# Reshaping a minibinder for a putative pre-16S rRNA nuclease

The target is a putative pre-16S rRNA nuclease from the Terrabacteria group, possibly just one domain of it. The binder has 85 residues.

Target sequence: MRYLGLDLGTRTLGISLSDITKTIANTYKTIRFNEGDYLFLISQLKKIIEDEEIDKIVLGFPKNMNNTIGQRAEETILFKRMLEDACKIEVILQDERLTTVEANNYMINADMSRKKRKEKIDTLAANIILQTYLDKMKGR

Starting binder: MSPALRIMKNAAKYDPITEEEIDLFVSVIKGAFGGKYAEKLRKLKEMGKSEKVYKELKKIFKESKSEEEAQERVDKALDELLKEQ

Predicted complex (target, then binder):
Amino acid sequence: MRYLGLDLGTRTLGISLSDITKTIANTYKTIRFNEGDYLFLISQLKKIIEDEEIDKIVLGFPKNMNNTIGQRAEETILFKRMLEDACKIEVILQDERLTTVEANNYMINADMSRKKRKEKIDTLAANIILQTYLDKMKGR
Amino acid sequence: MSPALRIMKNAAKYDPITEEEIDLFVSVIKGAFGGKYAEKLRKLKEMGKSEKVYKELKKIFKESKSEEEAQERVDKALDELLKEQ
Repeated sequence: MRYLGLDLGTRTLGISLSDITKTIANTYKTIRFNEGDYLFLISQLKKIIEDEEIDKIVLGFPKNMNNTIGQRAEETILFKRMLEDACKIEVILQDERLTTVEANNYMINADMSRKKRKEKIDTLAANIILQTYLDKMKGR
Repeated sequence: MSPALRIMKNAAKYDPITEEEIDLFVSVIKGAFGGKYAEKLRKLKEMGKSEKVYKELKKIFKESKSEEEAQERVDKALDELLKEQ
């Protein structure tokens, strides 16, 4: 079974997928949607959850930099509740402030095969969200 | 307008045809209220009233101007549906 990573934007949902060993996150799909149309997104995610045998979702959580809850964070919490109830799956909030830029810079600066890494480094935010969670769970 | 009300109004624009689509709509709404209506919605589904629930919720979310108004109307509508045969 795999984990799914989600980056909920205003008009796009970025989706990443772990391998079976839950070690590597890869970009999977981006779904465009009309602003606020979470029912549509959840209908699509329900199919993906069944088809890819997903057992946990990692959803980016956009707190303000001062650690306060803004409107985007409130919408994300609402989306989490809707998704959990409709799909009967655990949804974990992953703090996006864990510096998507810092994680990208770390991978860029530490890696010798930069050209092939460009595609992975240019991955959607959903990939970084999921990879950060996977690394944290393995003590990294 | 609160984020929850805006999202429910967006959901209310759909005209689901299948039982599966109606069930998805109701489940999304249940989650949006944090499970407050979970038991009532479960009972109404067992009574075969899912379509009536959908129609009432759609009307409420289209018409309501605040989350507080919507919740009050949902309370009343679900209780009335539970009283019917």

The binder sets two helices against the target. On the first, Ile7 packs against the target's Tyr38, Leu78 and Met82, and Arg6 forms a salt bridge with target Glu75. On the second, Leu24 and Val28 rest on target Leu39, while Lys30 pairs with target Asp85. Between the helices, Tyr14 hydrogen-bonds to target Asp37.

Every structure here, and every rise, fall or tie in binding, is a computational estimate rather than a measurement. Each trial mutates the running best, initially this design, and is compared with it.

## Serine 27 to glycine, lysine 30 to isoleucine, glycine 34 to alanine

Ser27 rests on target Ala86, Lys30 pairs with target Asp85 but lies near the like-charged target Lys88, and Gly34 has no steady contact. What do these mutations do?

Computed binding goes up, and all three carry forward. Ile30 packs on target Asp85, Ala34 reaches target Arg81, and Gly27 only grazes the surface. Added packing and relief from charge repulsion may outweigh losing the salt bridge and Gly31's backbone hydrogen bond to target Asp85.

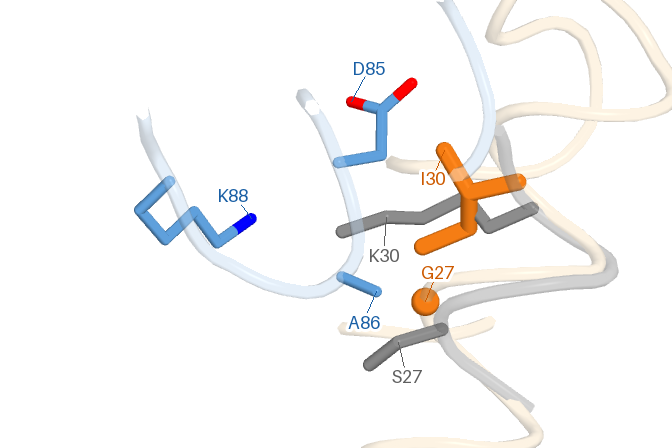
Lysine 30 to isoleucine and serine 27 to glycine near target Asp85, Ala86 and Lys88, with old side chains gray, new ones orange and target residues blue. Each close-up shows one of several predicted models, with close polar atoms joined by dashes; the text follows the consensus of the predictions, so the two can differ.

## Asparagine 10 to methionine, alanine 32 to glutamine, alanine 34 to glutamate

Asn10 touches target Gly36, Ala34 touches target Arg81, and Ala32 packs on target Met82 while its backbone hydrogen-bonds to that arginine. How do longer side chains fare?

The predicted loss is large, and no reliable binding arrangement emerges. Glutamate could in principle pair with the arginine, but glutamine may be too big where the binder's backbone runs so close to the target.

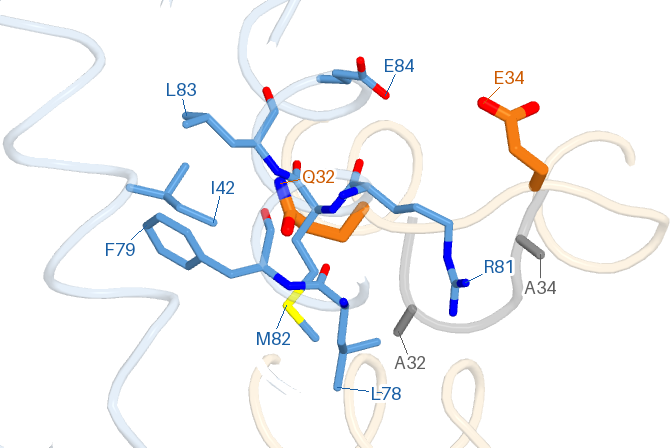
Alanine 32 to glutamine and alanine 34 to glutamate, overlaid on the earlier pose near target Arg81 and Met82.

## Alanine 11 to phenylalanine, glutamate 20 to leucine, phenylalanine 25 to methionine

Ala11 packs on target Leu39, which Phe25 just brushes, and Glu20 sits near the like-charged target Glu50. What follows from this more hydrophobic set?

Predicted affinity decreases sharply, and the binder's placement becomes uncertain. Removing a repulsion should help, so the likelier trouble is a ring crowding Ala11's space, or disturbed packing around position 25.

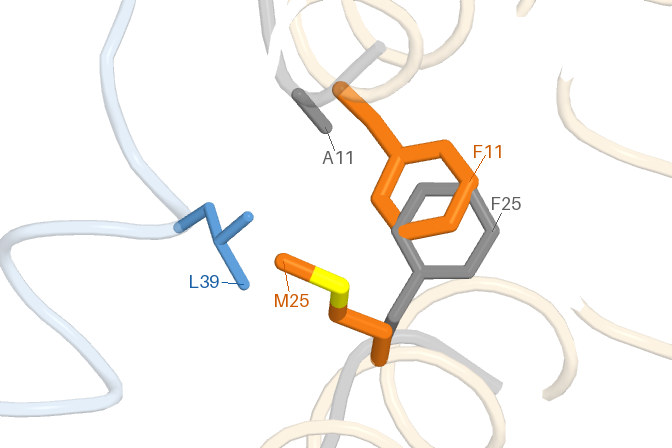
Alanine 11 to phenylalanine and phenylalanine 25 to methionine beside target Leu39.

## Isoleucine 7 to leucine, alanine 11 to tyrosine, glutamate 20 to threonine

Ile7 lies against target Tyr38, Leu78 and Met82, Ala11 against target Leu39, and Glu20 near target Glu50. How does the interface respond?

Computed binding falls steeply, with no dependable model of the complex. An aromatic ring at position 11 is again a suspect, though leucine's different branching could also fit poorly.

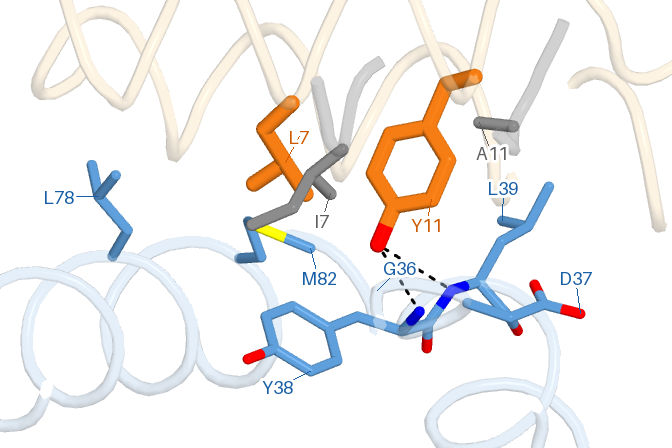
Isoleucine 7 to leucine and alanine 11 to tyrosine near target Tyr38, Leu39, Leu78 and Met82.

## Proline 3 to isoleucine, alanine 4 to valine

At the start of the first helix, Pro3 touches target Glu75 and Ala4 touches target Leu78. What happens with branched side chains here?

This trial brings a predicted gain and becomes the running best. Ile3 packs on target Gln71 and Glu75, and Val4 keeps the contact with target Leu78. This end of the helix seems to have room for more nonpolar surface.

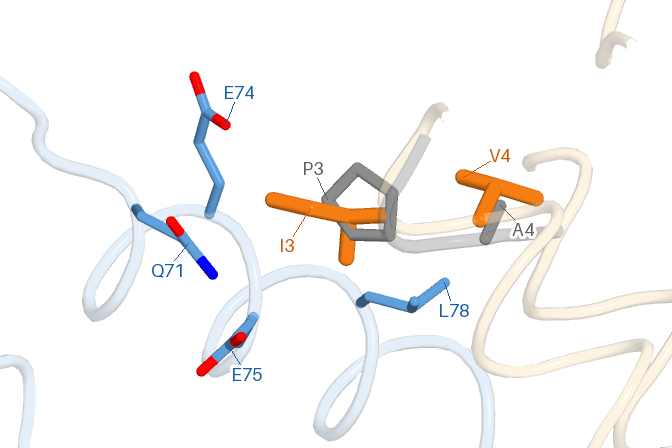
Proline 3 to isoleucine and alanine 4 to valine near target Gln71, Glu75 and Leu78.

## Isoleucine 7 to valine, asparagine 10 to threonine

Ile7 now touches target Gly36 as well as Tyr38, Leu78 and Met82, and Asn10 meets the same glycine. What does this pair change?

Predicted affinity increases, so both mutations stay. Val7 keeps the three hydrophobic partners, and Thr10 packs on target Gly36 and Asp37. Met8 also reaches target Met82, and Val28 reaches target Ile42, suggesting that compact side chains let the helices settle closer.

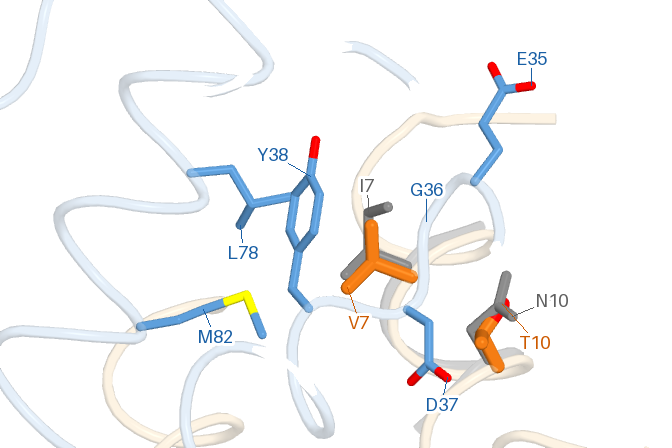
Isoleucine 7 to valine and asparagine 10 to threonine near target Gly36, Asp37, Tyr38, Leu78 and Met82.

## Phenylalanine 25 to methionine, valine 28 to serine, alanine 32 to methionine

Val28 packs on target Leu39, Ile42 and Met82. Phe25 skims target Leu39, and Ala32 skims target Leu78, Arg81 and Met82. What comes of changing all three?

Computed binding goes far down, and the binder shifts position. Ser28 and Met32 merely graze target Ala103 and Ile128 respectively, and Arg6 loses its salt bridge. Polar serine probably suits the hydrophobic patch poorly, while methionine may crowd position 32.

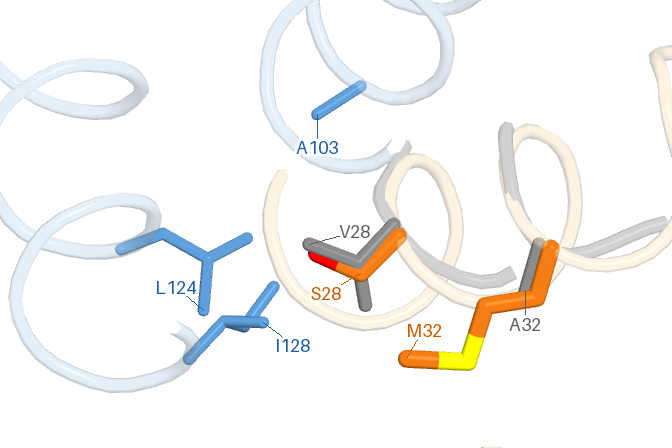
Valine 28 to serine and alanine 32 to methionine near target Ala103, Leu124 and Ile128, with the old binder overlaid on the variant's pose.

## Arginine 6 to methionine, alanine 32 to valine, alanine 34 to lysine

Arg6 pairs with target Glu75, while Ala32 and Ala34 both lightly touch target Arg81. How does relocating a positive charge play out?

The result is a large predicted loss. Met6 packs on target Glu35, Val32 on target Met82 and Lys34 on target Arg81, while Val4 and Val7 lose target Leu78. Giving up a salt bridge and putting lysine beside arginine plausibly both hurt.

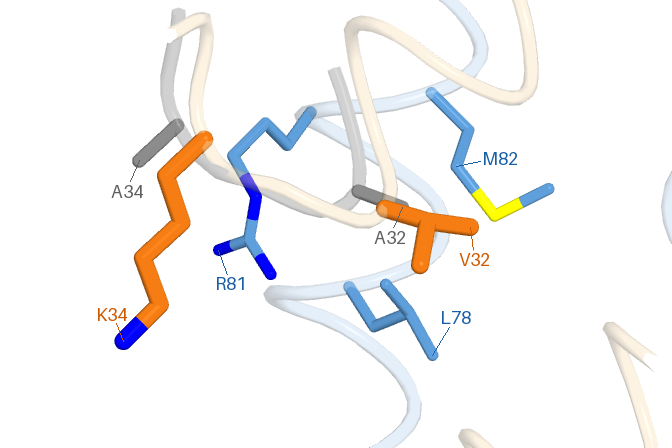
Alanine 32 to valine and alanine 34 to lysine near target Leu78, Arg81 and Met82.

## Arginine 6 to glycine, threonine 10 to valine, leucine 24 to phenylalanine

Arg6 bridges to target Glu75, Thr10 touches target Gly36 and Asp37, and Leu24 packs on target Leu39 and Ser43. Where do these mutations lead?

Predicted affinity drops a long way, leaving no trustworthy pose. Glycine removes the salt bridge and tends to weaken helices, and phenylalanine may overfill Leu24's site.

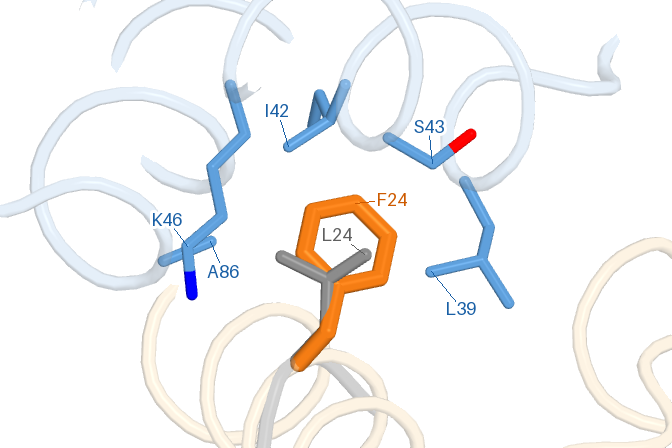
Leucine 24 to phenylalanine, overlaid on the earlier pose near target Leu39, Ile42 and Ser43.

## Isoleucine 3 to valine, arginine 6 to methionine, alanine 34 to isoleucine

Ile3 and Arg6 both meet target Glu75, and Ala34 grazes target Arg81. What does an entirely nonpolar set do?

Computed binding goes down heavily, and the complex cannot be modelled with confidence. This trial shares the loss of Arg6 with the previous two, which points to its salt bridge without isolating it.

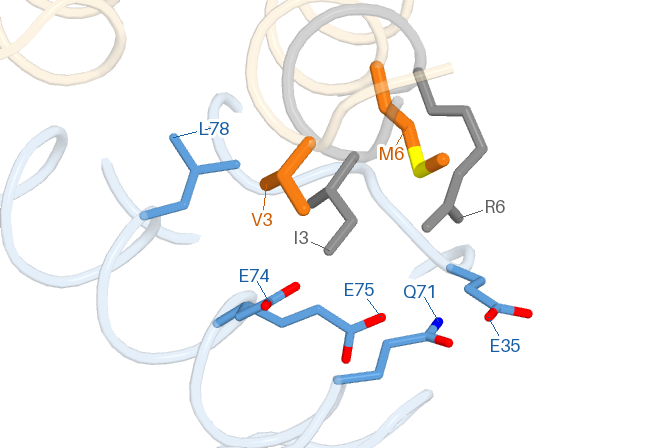
Isoleucine 3 to valine and arginine 6 to methionine, overlaid on the earlier pose near target Glu75 and Leu78.

## Methionine 8 to lysine, phenylalanine 25 to methionine, glycine 27 to glutamine

Met8 packs on target Met82, Phe25 brushes target Leu39, and Gly27 skims target Met82, Asp85 and Ala86. What is the effect of added polarity?

A large predicted loss follows, with no settled placement. Lysine brings charge to a hydrophobic contact, and glutamine may need more room than position 27 offers.

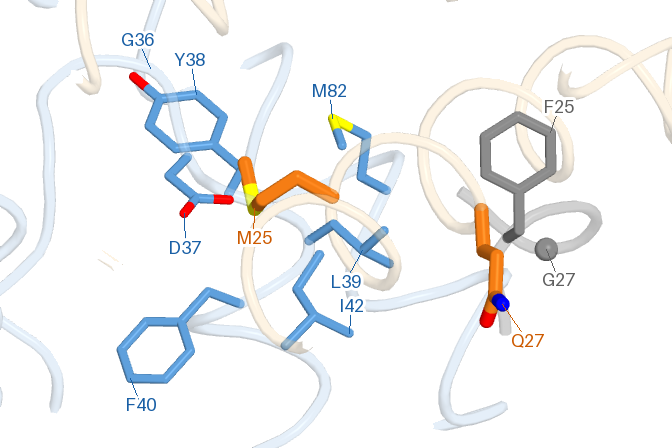
Glycine 27 to glutamine and phenylalanine 25 to methionine, overlaid on the earlier pose near target Leu39, Ile42 and Met82.

## Isoleucine 29 to valine, alanine 34 to methionine, glutamate 84 to leucine

The binder's Ile29 and Glu84 have no steady target contact, and Ala34 only brushes target Arg81. Do mutations at these positions matter?

Computed binding goes up, and all three join the running best. Met34 packs on target Arg81, perhaps because a flexible, uncharged chain can lie along arginine's hydrocarbon stem. Val29 and Leu84 make no steady target contact, so any contribution from them is unexplained.

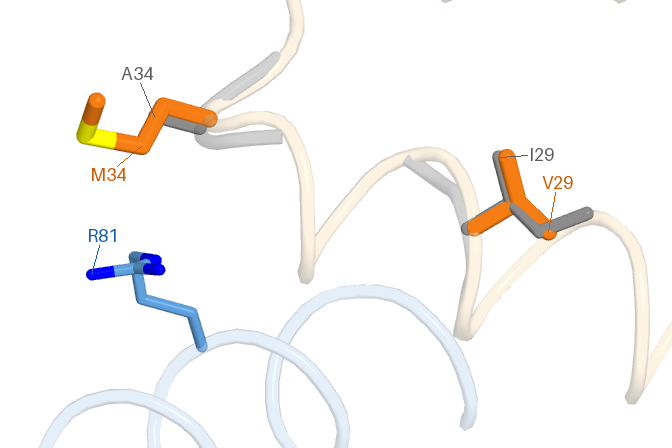
Alanine 34 to methionine and isoleucine 29 to valine, with target Arg81.

## Valine 7 to asparagine, glycine 27 to tyrosine, alanine 32 to phenylalanine

Val7 packs on target Tyr38, Leu78 and Met82, Gly27 skims the surface near target Asp85, and Ala32's backbone hydrogen-bonds to target Arg81. How do an amide and two rings fare?

Predicted affinity decreases greatly, and no convincing pose remains. Asparagine is a poor match for hydrophobic neighbors, and either ring could push the second helix away.

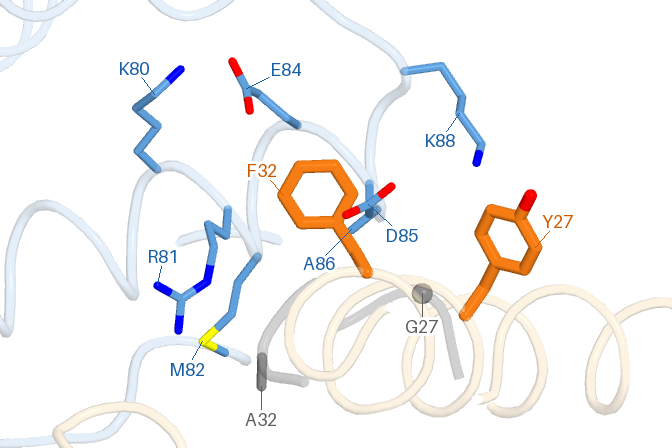
Alanine 32 to phenylalanine and glycine 27 to tyrosine, overlaid on the earlier pose near target Arg81, Met82 and Asp85.

## Tyrosine 14 to isoleucine, leucine 24 to methionine

Tyr14 hydrogen-bonds to target Asp37 and packs on target Leu39, while Leu24 touches target Leu39, Ile42 and Ser43. What happens when both change?

The predicted loss is severe, and the binder's position is left unresolved. Isoleucine's side chain cannot hydrogen-bond to aspartate, a plausible cause, though methionine may contribute.

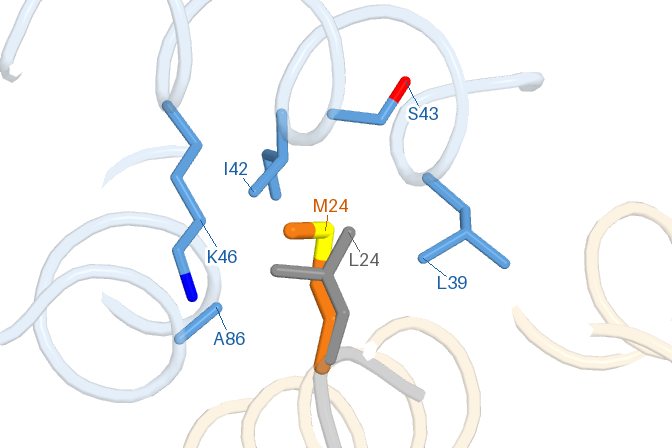
Leucine 24 to methionine near target Leu39, Ile42 and Ser43.

## Tyrosine 14 to arginine, leucine 24 to valine

With Tyr14 on target Asp37 and Leu39, and Leu24 on target Leu39, Ile42 and Ser43, what does a different pair do?

Computed binding is essentially unchanged, so the running best stands. Arg14 forms a salt bridge with target Asp37 and packs on target Leu39 and Phe40. Val24 only grazes its neighbors, and Val28 loses target Leu39. The new charge pair may offset thinner packing.

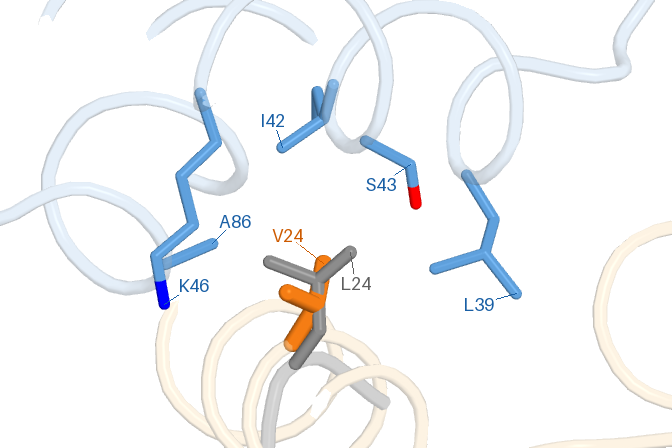
Leucine 24 to valine near target Leu39, Ile42 and Ser43.

## Valine 28 to alanine, alanine 32 to phenylalanine

Val28 sits against target Leu39, Ile42 and Met82, and Ala32's backbone bonds to target Arg81. What if bulk moves one turn along the helix?

Computed binding plunges, with no reliable docking. Alanine probably leaves a hydrophobic gap, while phenylalanine may keep the backbone from approaching the target.

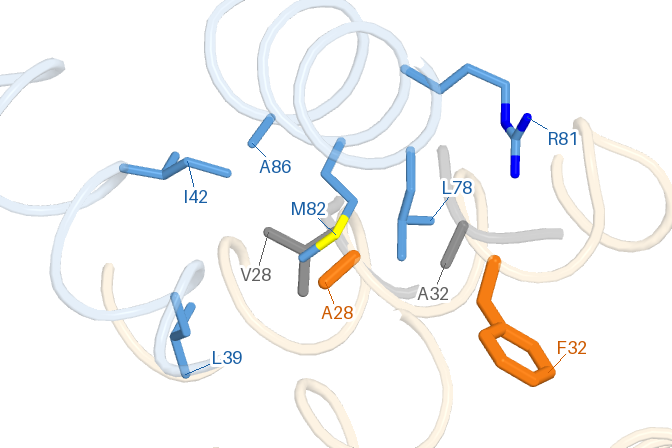
Valine 28 to alanine and alanine 32 to phenylalanine, overlaid on the earlier pose near target Ile42, Arg81 and Met82.

## Alanine 11 to arginine, valine 28 to threonine, alanine 32 to methionine

Ala11 and Val28 share target Leu39, and Ala32 hydrogen-bonds through its backbone to target Arg81. How is this combination received?

Predicted affinity decreases steeply, and the pose is indeterminate. Threonine keeps valine's shape but brings a hydroxyl into hydrophobic surroundings, and both alanine sites may be overfilled.

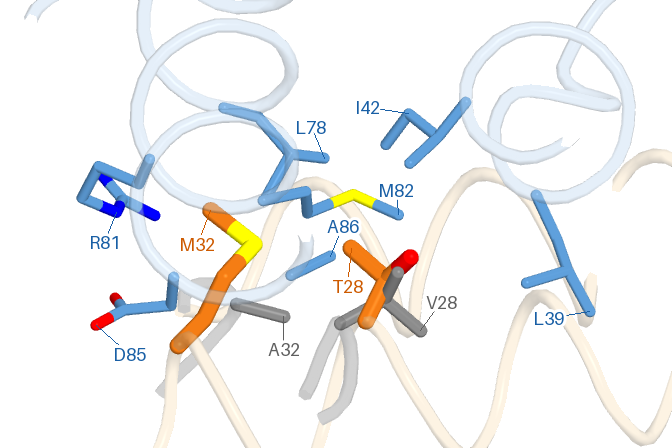
Valine 28 to threonine and alanine 32 to methionine, overlaid on the earlier pose near target Leu39, Arg81 and Met82.

## Alanine 11 to valine, valine 28 to isoleucine, alanine 32 to valine

Ala11 touches target Leu39, Val28 touches target Leu39, Ile42 and Met82, and Ala32's backbone meets target Arg81. What about modest nonpolar enlargements?

These too give a large predicted loss and no credible complex. The site appears too snug for all three together, though no single mutation can be blamed.

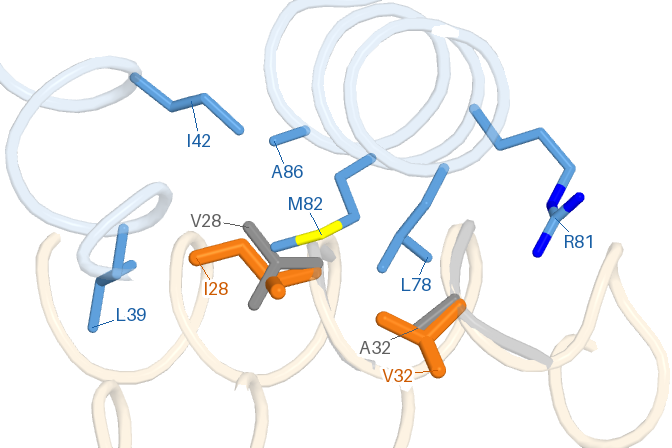
Valine 28 to isoleucine and alanine 32 to valine, overlaid on the earlier pose near target Leu39, Ile42 and Met82.

## What the predictions favor

The overall best design comes from the trial that introduces Val29, Met34 and Leu84. It retains Ile3, Val4, Val7, Thr10, Gly27 and Ile30 from earlier trials. Its interface is modelled with confidence, and its predicted binding is far better than the starting design's.

Final binder: MSIVLRVMKTAAKYDPITEEEIDLFVGVVIGAFMGKYAEKLRKLKEMGKSEKVYKELKKIFKESKSEEEAQERVDKALDELLKLQ

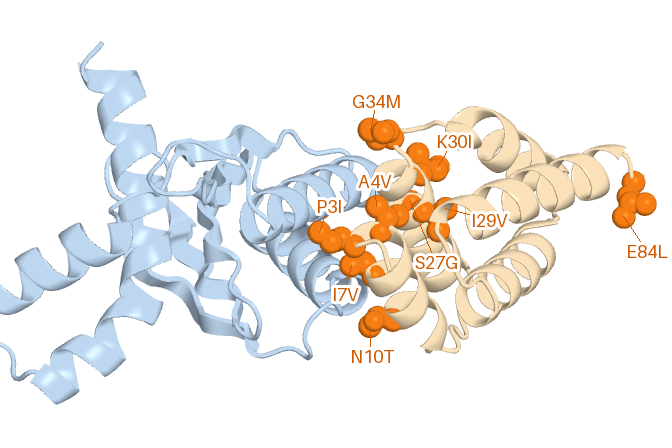
The whole final complex, with the target pale blue, the binder pale orange and side chains that differ from the start as orange spheres.

The predictions favor covering the target's hydrophobic patch of Tyr38, Leu39, Ile42, Leu78 and Met82 with moderately sized nonpolar side chains: the binder's Val4, Val7, Met8, Leu24 and Val28. Around the rim, Ile3, Ile30 and Met34 lie against the target's Glu75, Asp85 and Arg81 respectively, and compact Thr10 fits against target Gly36 and Asp37.

They also favor polar partners for two target acids: Arg6 for Glu75, and tyrosine or perhaps arginine at binder position 14 for Asp37. Binder positions 11, 27 and 32 appear to need very small residues, which may let the backbone of Gly31 and Ala32 hydrogen-bond to target Arg81.

The changes to avoid are enlarging those small residues, removing Arg6, and placing polar groups at binder positions 7, 8 or 28. Charge at position 34 and methionine at position 25 also appear only in predicted losses. Because mutations come in groups, these preferences are inferences from recurring patterns.